# Antibody mutations at the interface with cuticle protein CPAP3

The target was Cuticle Protein CPAP3 from Pancrustacea, possibly a single domain of it. Its site spanned strands, loops and a short helix. All structures were computed, and changes in binding came from a structure prediction model's assessment of each interface, not from measurement.

Target sequence: MLVLPNAEVVGFSCPDYVDPKSLSAKFLPFPRFPSGECGSYIICVDGHPRRIGCGDYQVFDDETLSCQDPEHVPSCRK

Starting antibody Fv: VH: EVQLVESGGGLVKPGGSLKLSCAASGFTFSSFYMSWVRQTPEKRLEWVAMISYSGSKTYYPDSVKGRFTISRDNAKNTLYLQMSSLRSEDTAMYYCARNIDNTILGYWGQGTLVTVSS VL: DIQMTQSPASQSASLGESVTITCLASQTIDSNVAWYQQKPGKSPQLLIYAAFLKVDGVPSRFSGSGSGTKFSFKISSLQAEDFVSYYCQQNKKRTATFGGGTKLEIK

A model of the two together, with the target as the first chain:
């Protein structure tokens, strides 16, 4: 049986500390970080990065750290 | 504490209209997409409407499109569902819900019952 | 629309046992699945999203897994309060759809 690997998040290391005043801390226990792609974001689970998709109709907004309608994220308009 | 309180449900005849309200408190209402979800007597859950932060965009499944209108008043922290041309299959408990991302429904109200019956 | 086929519709189990509830999507939805718990007389509550991410405060005995079209929700070491109803939901598409539900009953 072939086991497909999880998507690897190259070049990202989960921080040991999340500033409680930061926007990322709003999403604890899974702090959120930009992935560099419009359709996804990164979470940290036990210090390991995981890529999470926004679904088909939304893109990730670095300013709110949430999935948003593409019209509200100009850099990611399709 | 996030609270969502629905109201406006009741008994209505087929073809009738009804407007539901959802009072929101304990969060910045204008920062969230909001949804209406109904639960039929058979306990099936069905998403029936979603609205963007400002109310400028609304979304519906085909089963209610053209008959239901979701709206919001961000100054009053209130979500609405105007239902028209009601049918017996619209009988359900209607829940107001706050979206997290996409249509992930992080907080739900207690519901308001709509019964469509001759 | 994406259909979610949830099984079983009902399941009996004893305290301390484990149960697994399955949802099959009619097309690939990546990991865009949420799981809700509904106690009698109450509205649903979100337990898990993104197939495996537990909401804060959800007990460790609850877990989710899967990707693509087949998703599982597991409760290990069942407690009395767990014998309620559970629903999966896809949120890959704007038109979100729910599974038919699973009622968990104490044996």

Numbering is sequential along each chain. H: and L: mark heavy- and light-chain residues, and unprefixed residues belong to the target. Initially, the heavy chain met Arg32, Cys54, Gln58 and the stretch from Cys67 to Glu71. The light chain covered Asp56, Tyr57 and a hydrophobic patch of Phe30, Ile43 and Ile52. Each trial began from the best design so far, the parent.

## The heavy-chain loops and the hydrophobic patch

In trial 1, predicted binding was impaired under H:Tyr53→Pro + H:Asp101→Gly + L:Phe52→Lys. In the parent, H:Tyr53 hydrogen-bonded to Gln68, H:Asp101 paired with Arg32, and L:Phe52 lay against Arg50 and Ile52. The variant could not be placed reliably, perhaps because it removed both polar contacts and put a positive charge near Arg50.

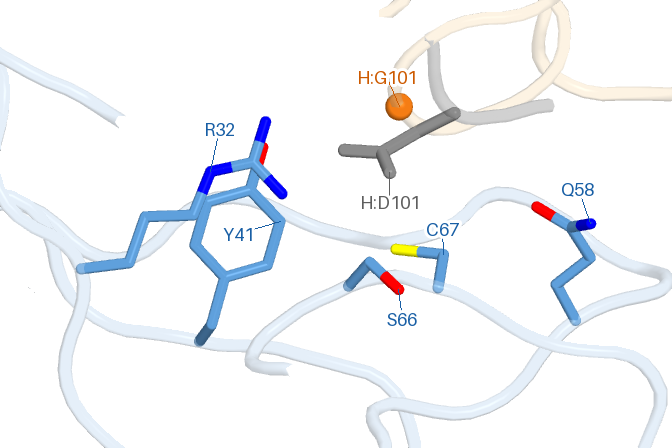
H:Asp101→Gly overlaid on the parent's pose near Arg32 and Cys67, with the old side chain gray, the new orange and target residues blue. Here and below, any dashes link polar atoms that lie close in one sampled model; the text follows the consensus of the predictions, so the two can differ.

In trial 2, H:Lys57→Tyr + H:Thr103→Met + L:Leu53→Ile was predicted to make a poorer binder. H:Lys57 had formed a salt bridge with Glu71, H:Thr103 had grazed Tyr57, and L:Leu53 had filled the hydrophobic patch. With no dependable pose, the cause remained unclear.

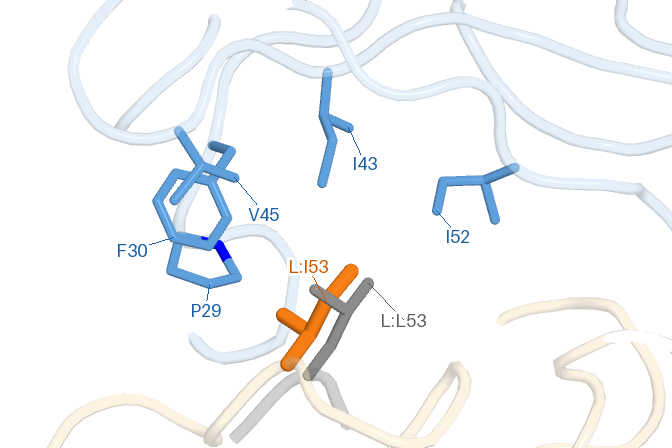
L:Leu53→Ile beside Phe30, Ile43 and Ile52.

Trial 3 evaluated H:Ser54→Asp + H:Lys57→Leu, which helped predicted binding and became the parent. H:Leu57 gave up the Glu71 salt bridge but rested against both Asp69 and Glu71, while H:Asp54 just reached His72. H:Tyr33 gained hydrogen bonds to His72 and the Asp69 backbone. This broader contact may have outweighed the lost ion pair.

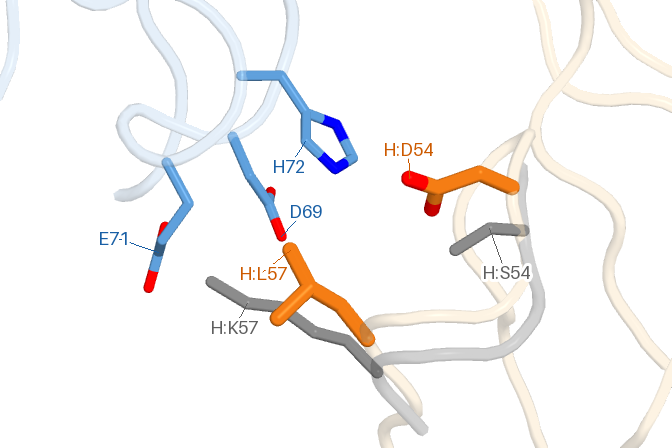
H:Ser54→Asp + H:Lys57→Leu near Asp69, Glu71 and His72.

In trial 4, H:Tyr33→Leu + H:Ser56→Leu + L:Leu53→Gln came out far behind the parent in the prediction. The pose was uncertain. Leucines could not replace the hydroxyls that had bonded to Asp69 and His72, and glutamine was plausibly too polar for Phe30 and Ile43.

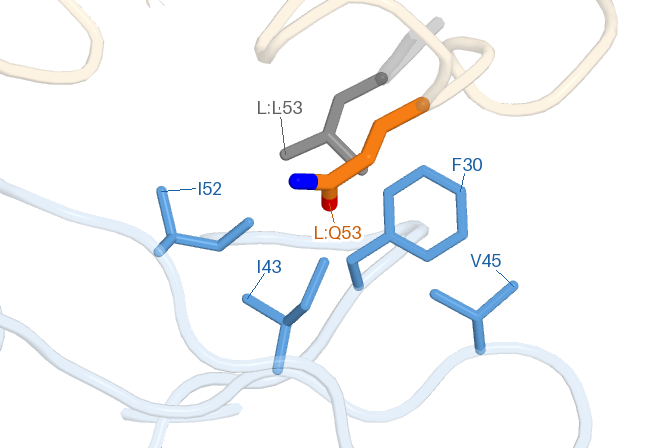
L:Leu53→Gln beside Phe30, Ile43 and Ile52.

## The light-chain loops and the His72 edge

For trial 5, L:Val33→Leu + L:Ala96→Leu, the prediction was poorer binding. Neither position held a steady target contact before or after, suggesting an indirect effect. The pose shifted, and despite some new contacts, H:Tyr33 lost its bond to the Asp69 backbone and H:Asp101 its bond to Tyr41.

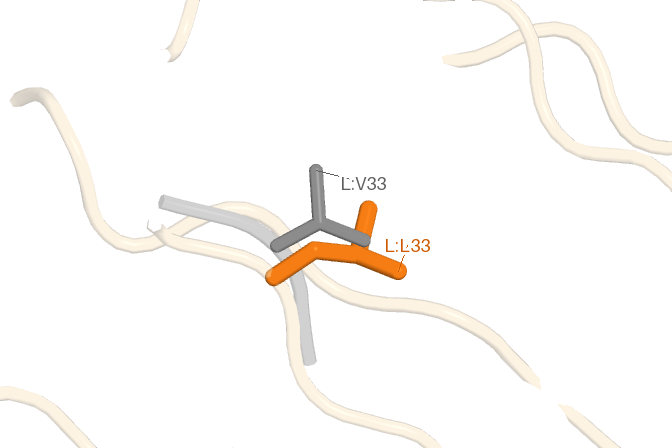
L:Val33→Leu, with no target residue close enough to draw.

Predicted binding after H:Ser52→Gly + H:Tyr59→Thr + L:Lys93→Tyr, in trial 6, was far worse than the parent's. No trustworthy pose emerged. H:Ser52 had only brushed His72, but H:Tyr59 had hydrogen-bonded to Asp69 and L:Lys93 had paired with Asp56. Losing partners for both carboxylates was a likely cost.

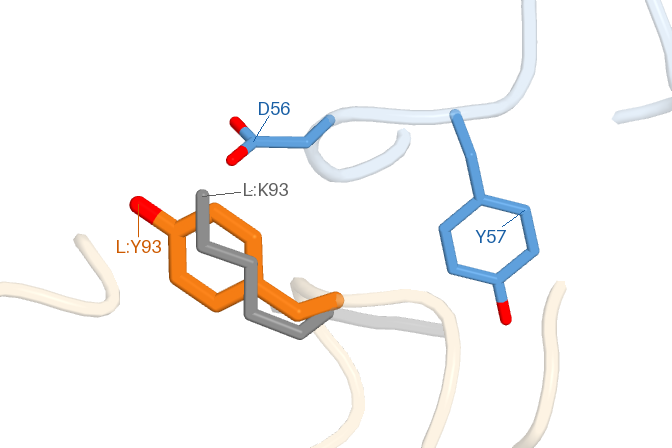
L:Lys93→Tyr overlaid on the parent's pose near Asp56 and Tyr57.

In trial 7, modelled binding was severely impaired under H:Phe32→Val + H:Ser52→Tyr + L:Asn32→Asp. The original residues had lightly touched Lys26, His72 and the Gly53–Gly55 segment, respectively. The variant had no reliable pose, and those faint contacts did not explain the loss, although tyrosine may have crowded CDR-H2.

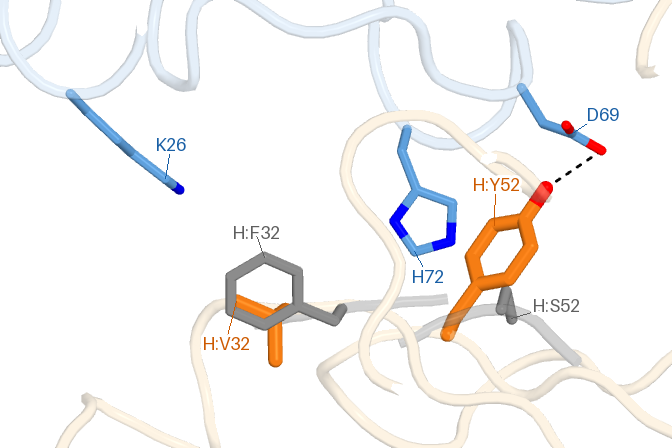
H:Phe32→Val + H:Ser52→Tyr near Lys26, Asp69 and His72.

In trial 8, L:Asp56→Glu + L:Asn91→Gly was predicted to leave a poorer binder. L:Asp56 had sat against Pro29, whereas the longer glutamate only skimmed Leu28 and Pro29. Glycine lost the light contact with Tyr57 and may have loosened CDR-L3.

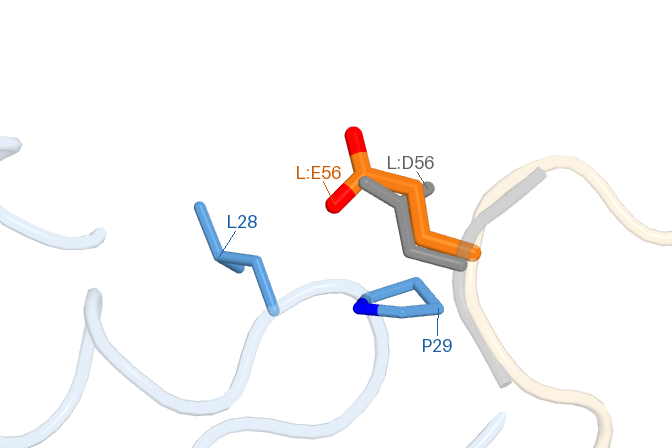
L:Asp56→Glu beside Leu28 and Pro29.

## The Tyr57 loop and its flanks

Trial 9 evaluated H:Ser31→Lys + H:Asn102→Ala + L:Asn91→Tyr, which helped predicted binding and was carried forward. L:Tyr91 hydrogen-bonded to Tyr57 through its backbone, where asparagine had made only glancing contact. H:Ala102 lost the bond to the Cys54 backbone but kept contact with Tyr57 and Gln58, and position H:31 stayed off the target. A firmer hold on Tyr57 may have offset bonds also lost at His72 and Tyr41.

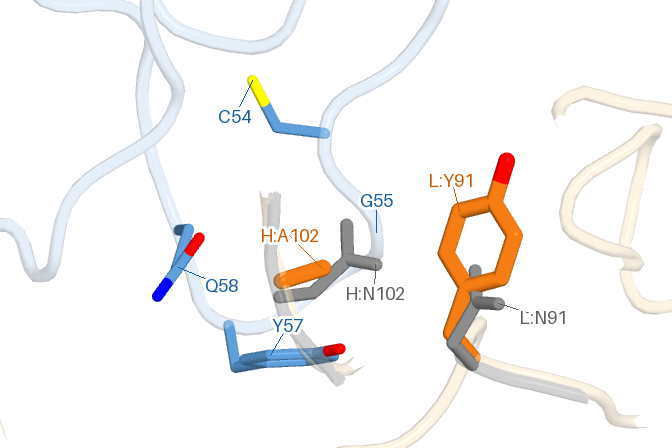
H:Asn102→Ala + L:Asn91→Tyr near Cys54, Tyr57 and Gln58.

In trial 10, H:Leu57→Lys + L:Tyr49→Trp + L:Asp56→Tyr fell far behind the parent in the prediction. Lysine restored the Glu71 salt bridge but lost leucine's contact with Asp69 and His72. L:Trp49 pressed on Phe30 and Tyr41, and L:Tyr56 still met Pro29. Despite new bonds to His72 and Tyr41, H:Ala102 and H:Thr103 lost contacts with Tyr57, which may have mattered more.

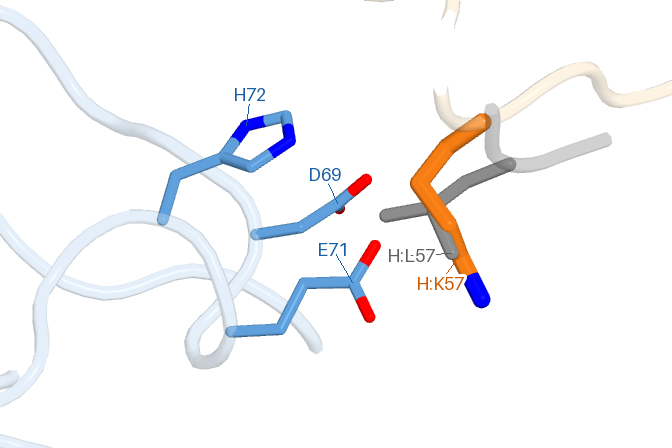
H:Leu57→Lys near Asp69, Glu71 and His72.

For trial 11, H:Tyr33→Lys + H:Ser52→Val + L:Ser31→Leu, the prediction was much poorer binding. A salt bridge to Asp69 replaced the tyrosine's hydrogen bonds and ring packing, suggesting that charge was no substitute for them. H:Val52 made closer contact with His72, while H:Leu57 lost it. L:Leu31 grazed Arg50 and Ile52 instead of Asn6.

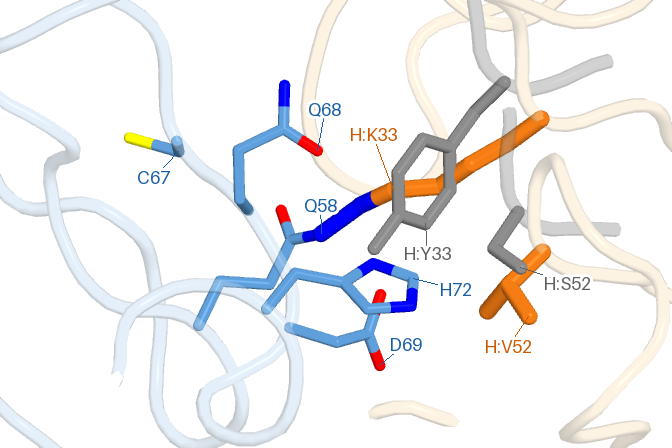
H:Tyr33→Lys + H:Ser52→Val near Asp69 and His72.

Predicted binding after H:Ser52→Pro + L:Asn32→Phe + L:Leu53→Ile, in trial 12, was far below the parent's. Proline packed against His72 and phenylalanine against Gly53 and Gly55, but isoleucine lost Phe30. The pose moved, taking H:Leu57 off Asp69 and His72, and H:Ala102 off Tyr57. The added bulk may have displaced more useful contacts.

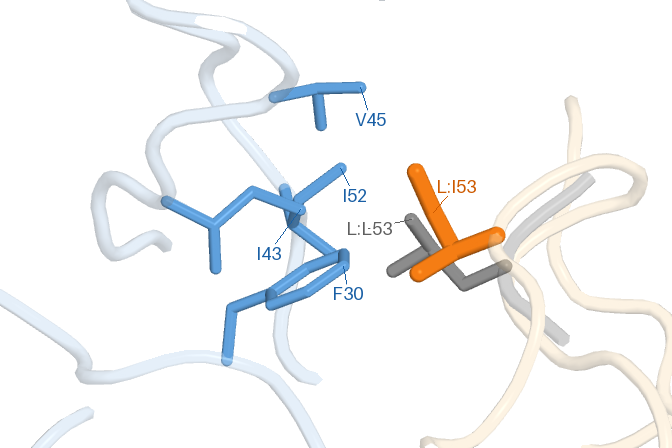
L:Leu53→Ile near Phe30, Ile43 and Ile52.

In trial 13, predicted binding improved under H:Ser52→Ala + H:Thr103→Asn + L:Ser31→Leu, which became the parent. H:Ala52 kept serine's light touch on His72, and H:Asp54 and H:Ser56 gained bonds to that histidine. H:Asn103 retained the backbone bond to Tyr57 but not the side-chain one, and L:Leu31 brushed Arg50, Arg51 and Ile52. Alanine may have fitted the loop without crowding it, though its effect was not isolated.

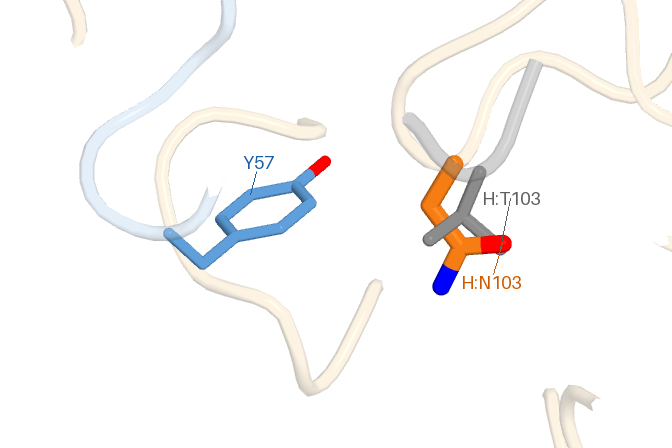
H:Thr103→Asn beside Tyr57.

## His72 and the CDR3 loops

In trial 14, H:Tyr53→His + H:Ser56→Gln + L:Ala96→Leu left predicted binding about unchanged, and the parent was kept. Both heavy-chain positions lost hydrogen bonds to His72, although H:His53 still lay against it. L:Leu96 made no steady contact. New contacts with His72, Cys67 and Asp56 may have balanced these losses and others at Tyr57 and Gln58.

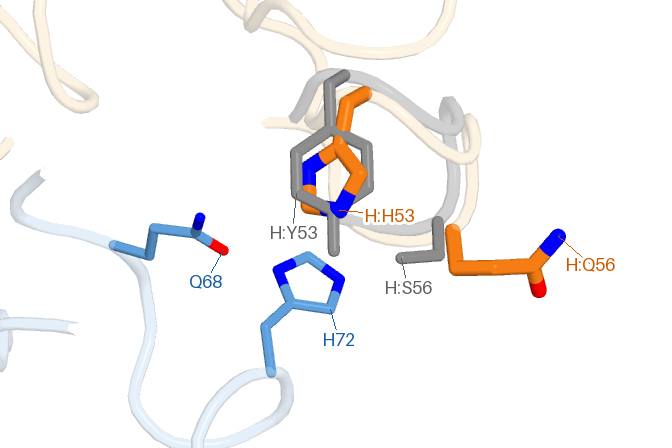
H:Tyr53→His + H:Ser56→Gln near Gln68 and His72.

Trial 15 evaluated H:Thr58→Lys + H:Asn99→Ala + L:Ala96→Leu, which helped predicted binding and was adopted. Neither heavy-chain position engaged the target, and L:Leu96 only just reached Tyr57. The gain was probably indirect: H:Asp101 bonded to Gln58, H:Asn103 added a bond to Tyr57, and H:Tyr33 packed against His72, though some neighboring contacts were lost. L:Leu96 had also appeared in poorer and unchanged variants, so it could not be credited alone.

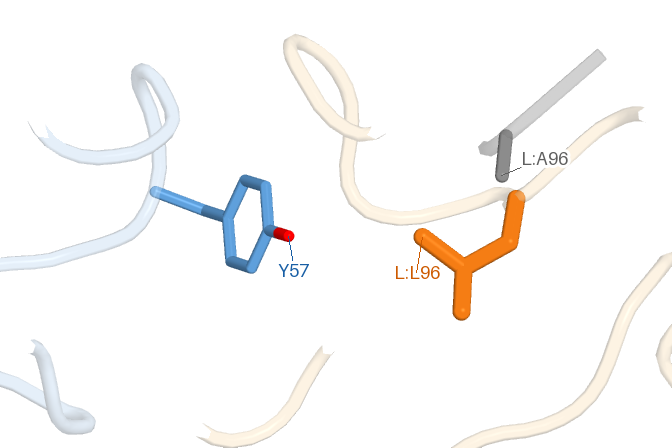
L:Ala96→Leu beside Tyr57.

In trial 16, H:Asp101→Asn + L:Tyr49→Ile ended far behind the parent in the prediction. H:Asp101 had paired with Arg32 and bonded to Gln58 and Cys67, while L:Tyr49 had skirted Arg32 and Tyr41. The pose could not be established. Neutral asparagine cannot form the salt bridge, a plausible cause, though the lost ring may have contributed.

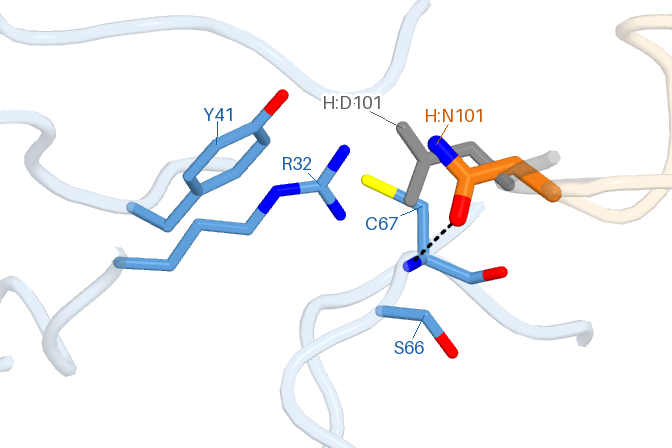
H:Asp101→Asn near Arg32, Tyr41 and Cys67.

## The interface as a whole

The best design came from trial 15 and accumulated the mutations of trials 3, 9, 13 and 15. It was predicted to bind far better than the starting Fv, with a confidently modelled interface.

Final sequence: VH: EVQLVESGGGLVKPGGSLKLSCAASGFTFSKFYMSWVRQTPEKRLEWVAMIAYDGSLKYYPDSVKGRFTISRDNAKNTLYLQMSSLRSEDTAMYYCARAIDANILGYWGQGTLVTVSS VL: DIQMTQSPASQSASLGESVTITCLASQTIDLNVAWYQQKPGKSPQLLIYAAFLKVDGVPSRFSGSGSGTKFSFKISSLQAEDFVSYYCQQYKKRTLTFGGGTKLEIK

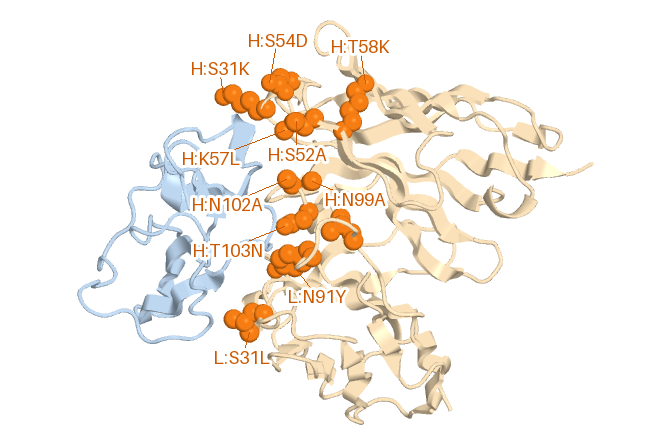
The final complex, with the target pale blue, the binder pale orange and side chains differing from the start as orange spheres.

Because mutations came in groups, these preferences are inferences. Around Asp69, Glu71 and His72, the predictions favored hydroxyl-bearing rings at H:33 and H:59, leucine over lysine at H:57, and a small residue at H:52. H:Tyr53 and H:Ser56 bonded to His72 but appeared replaceable.

In the center, the predictions favored a carboxylate at H:101 facing Arg32, and hydrogen bonds to Tyr57 and Gln58, supplied by H:Asn103 and the backbones of H:Asp101 and L:Tyr91. The basic CDR-L3 suited the acidic surface, with L:Lys92 and L:Lys93 at Asp56 and L:Arg94 at Asp69. In CDR-L2, the favored designs kept L:Leu53 on Phe30 and Ile43, L:Phe52 on Arg50, and L:Asp56 on Pro29.

The predictions argued against neutralizing H:Asp101 or L:Lys93, removing the tyrosines at Asp69, putting isoleucine or glutamine at L:53, and placing glycine, proline, valine or tyrosine at H:52.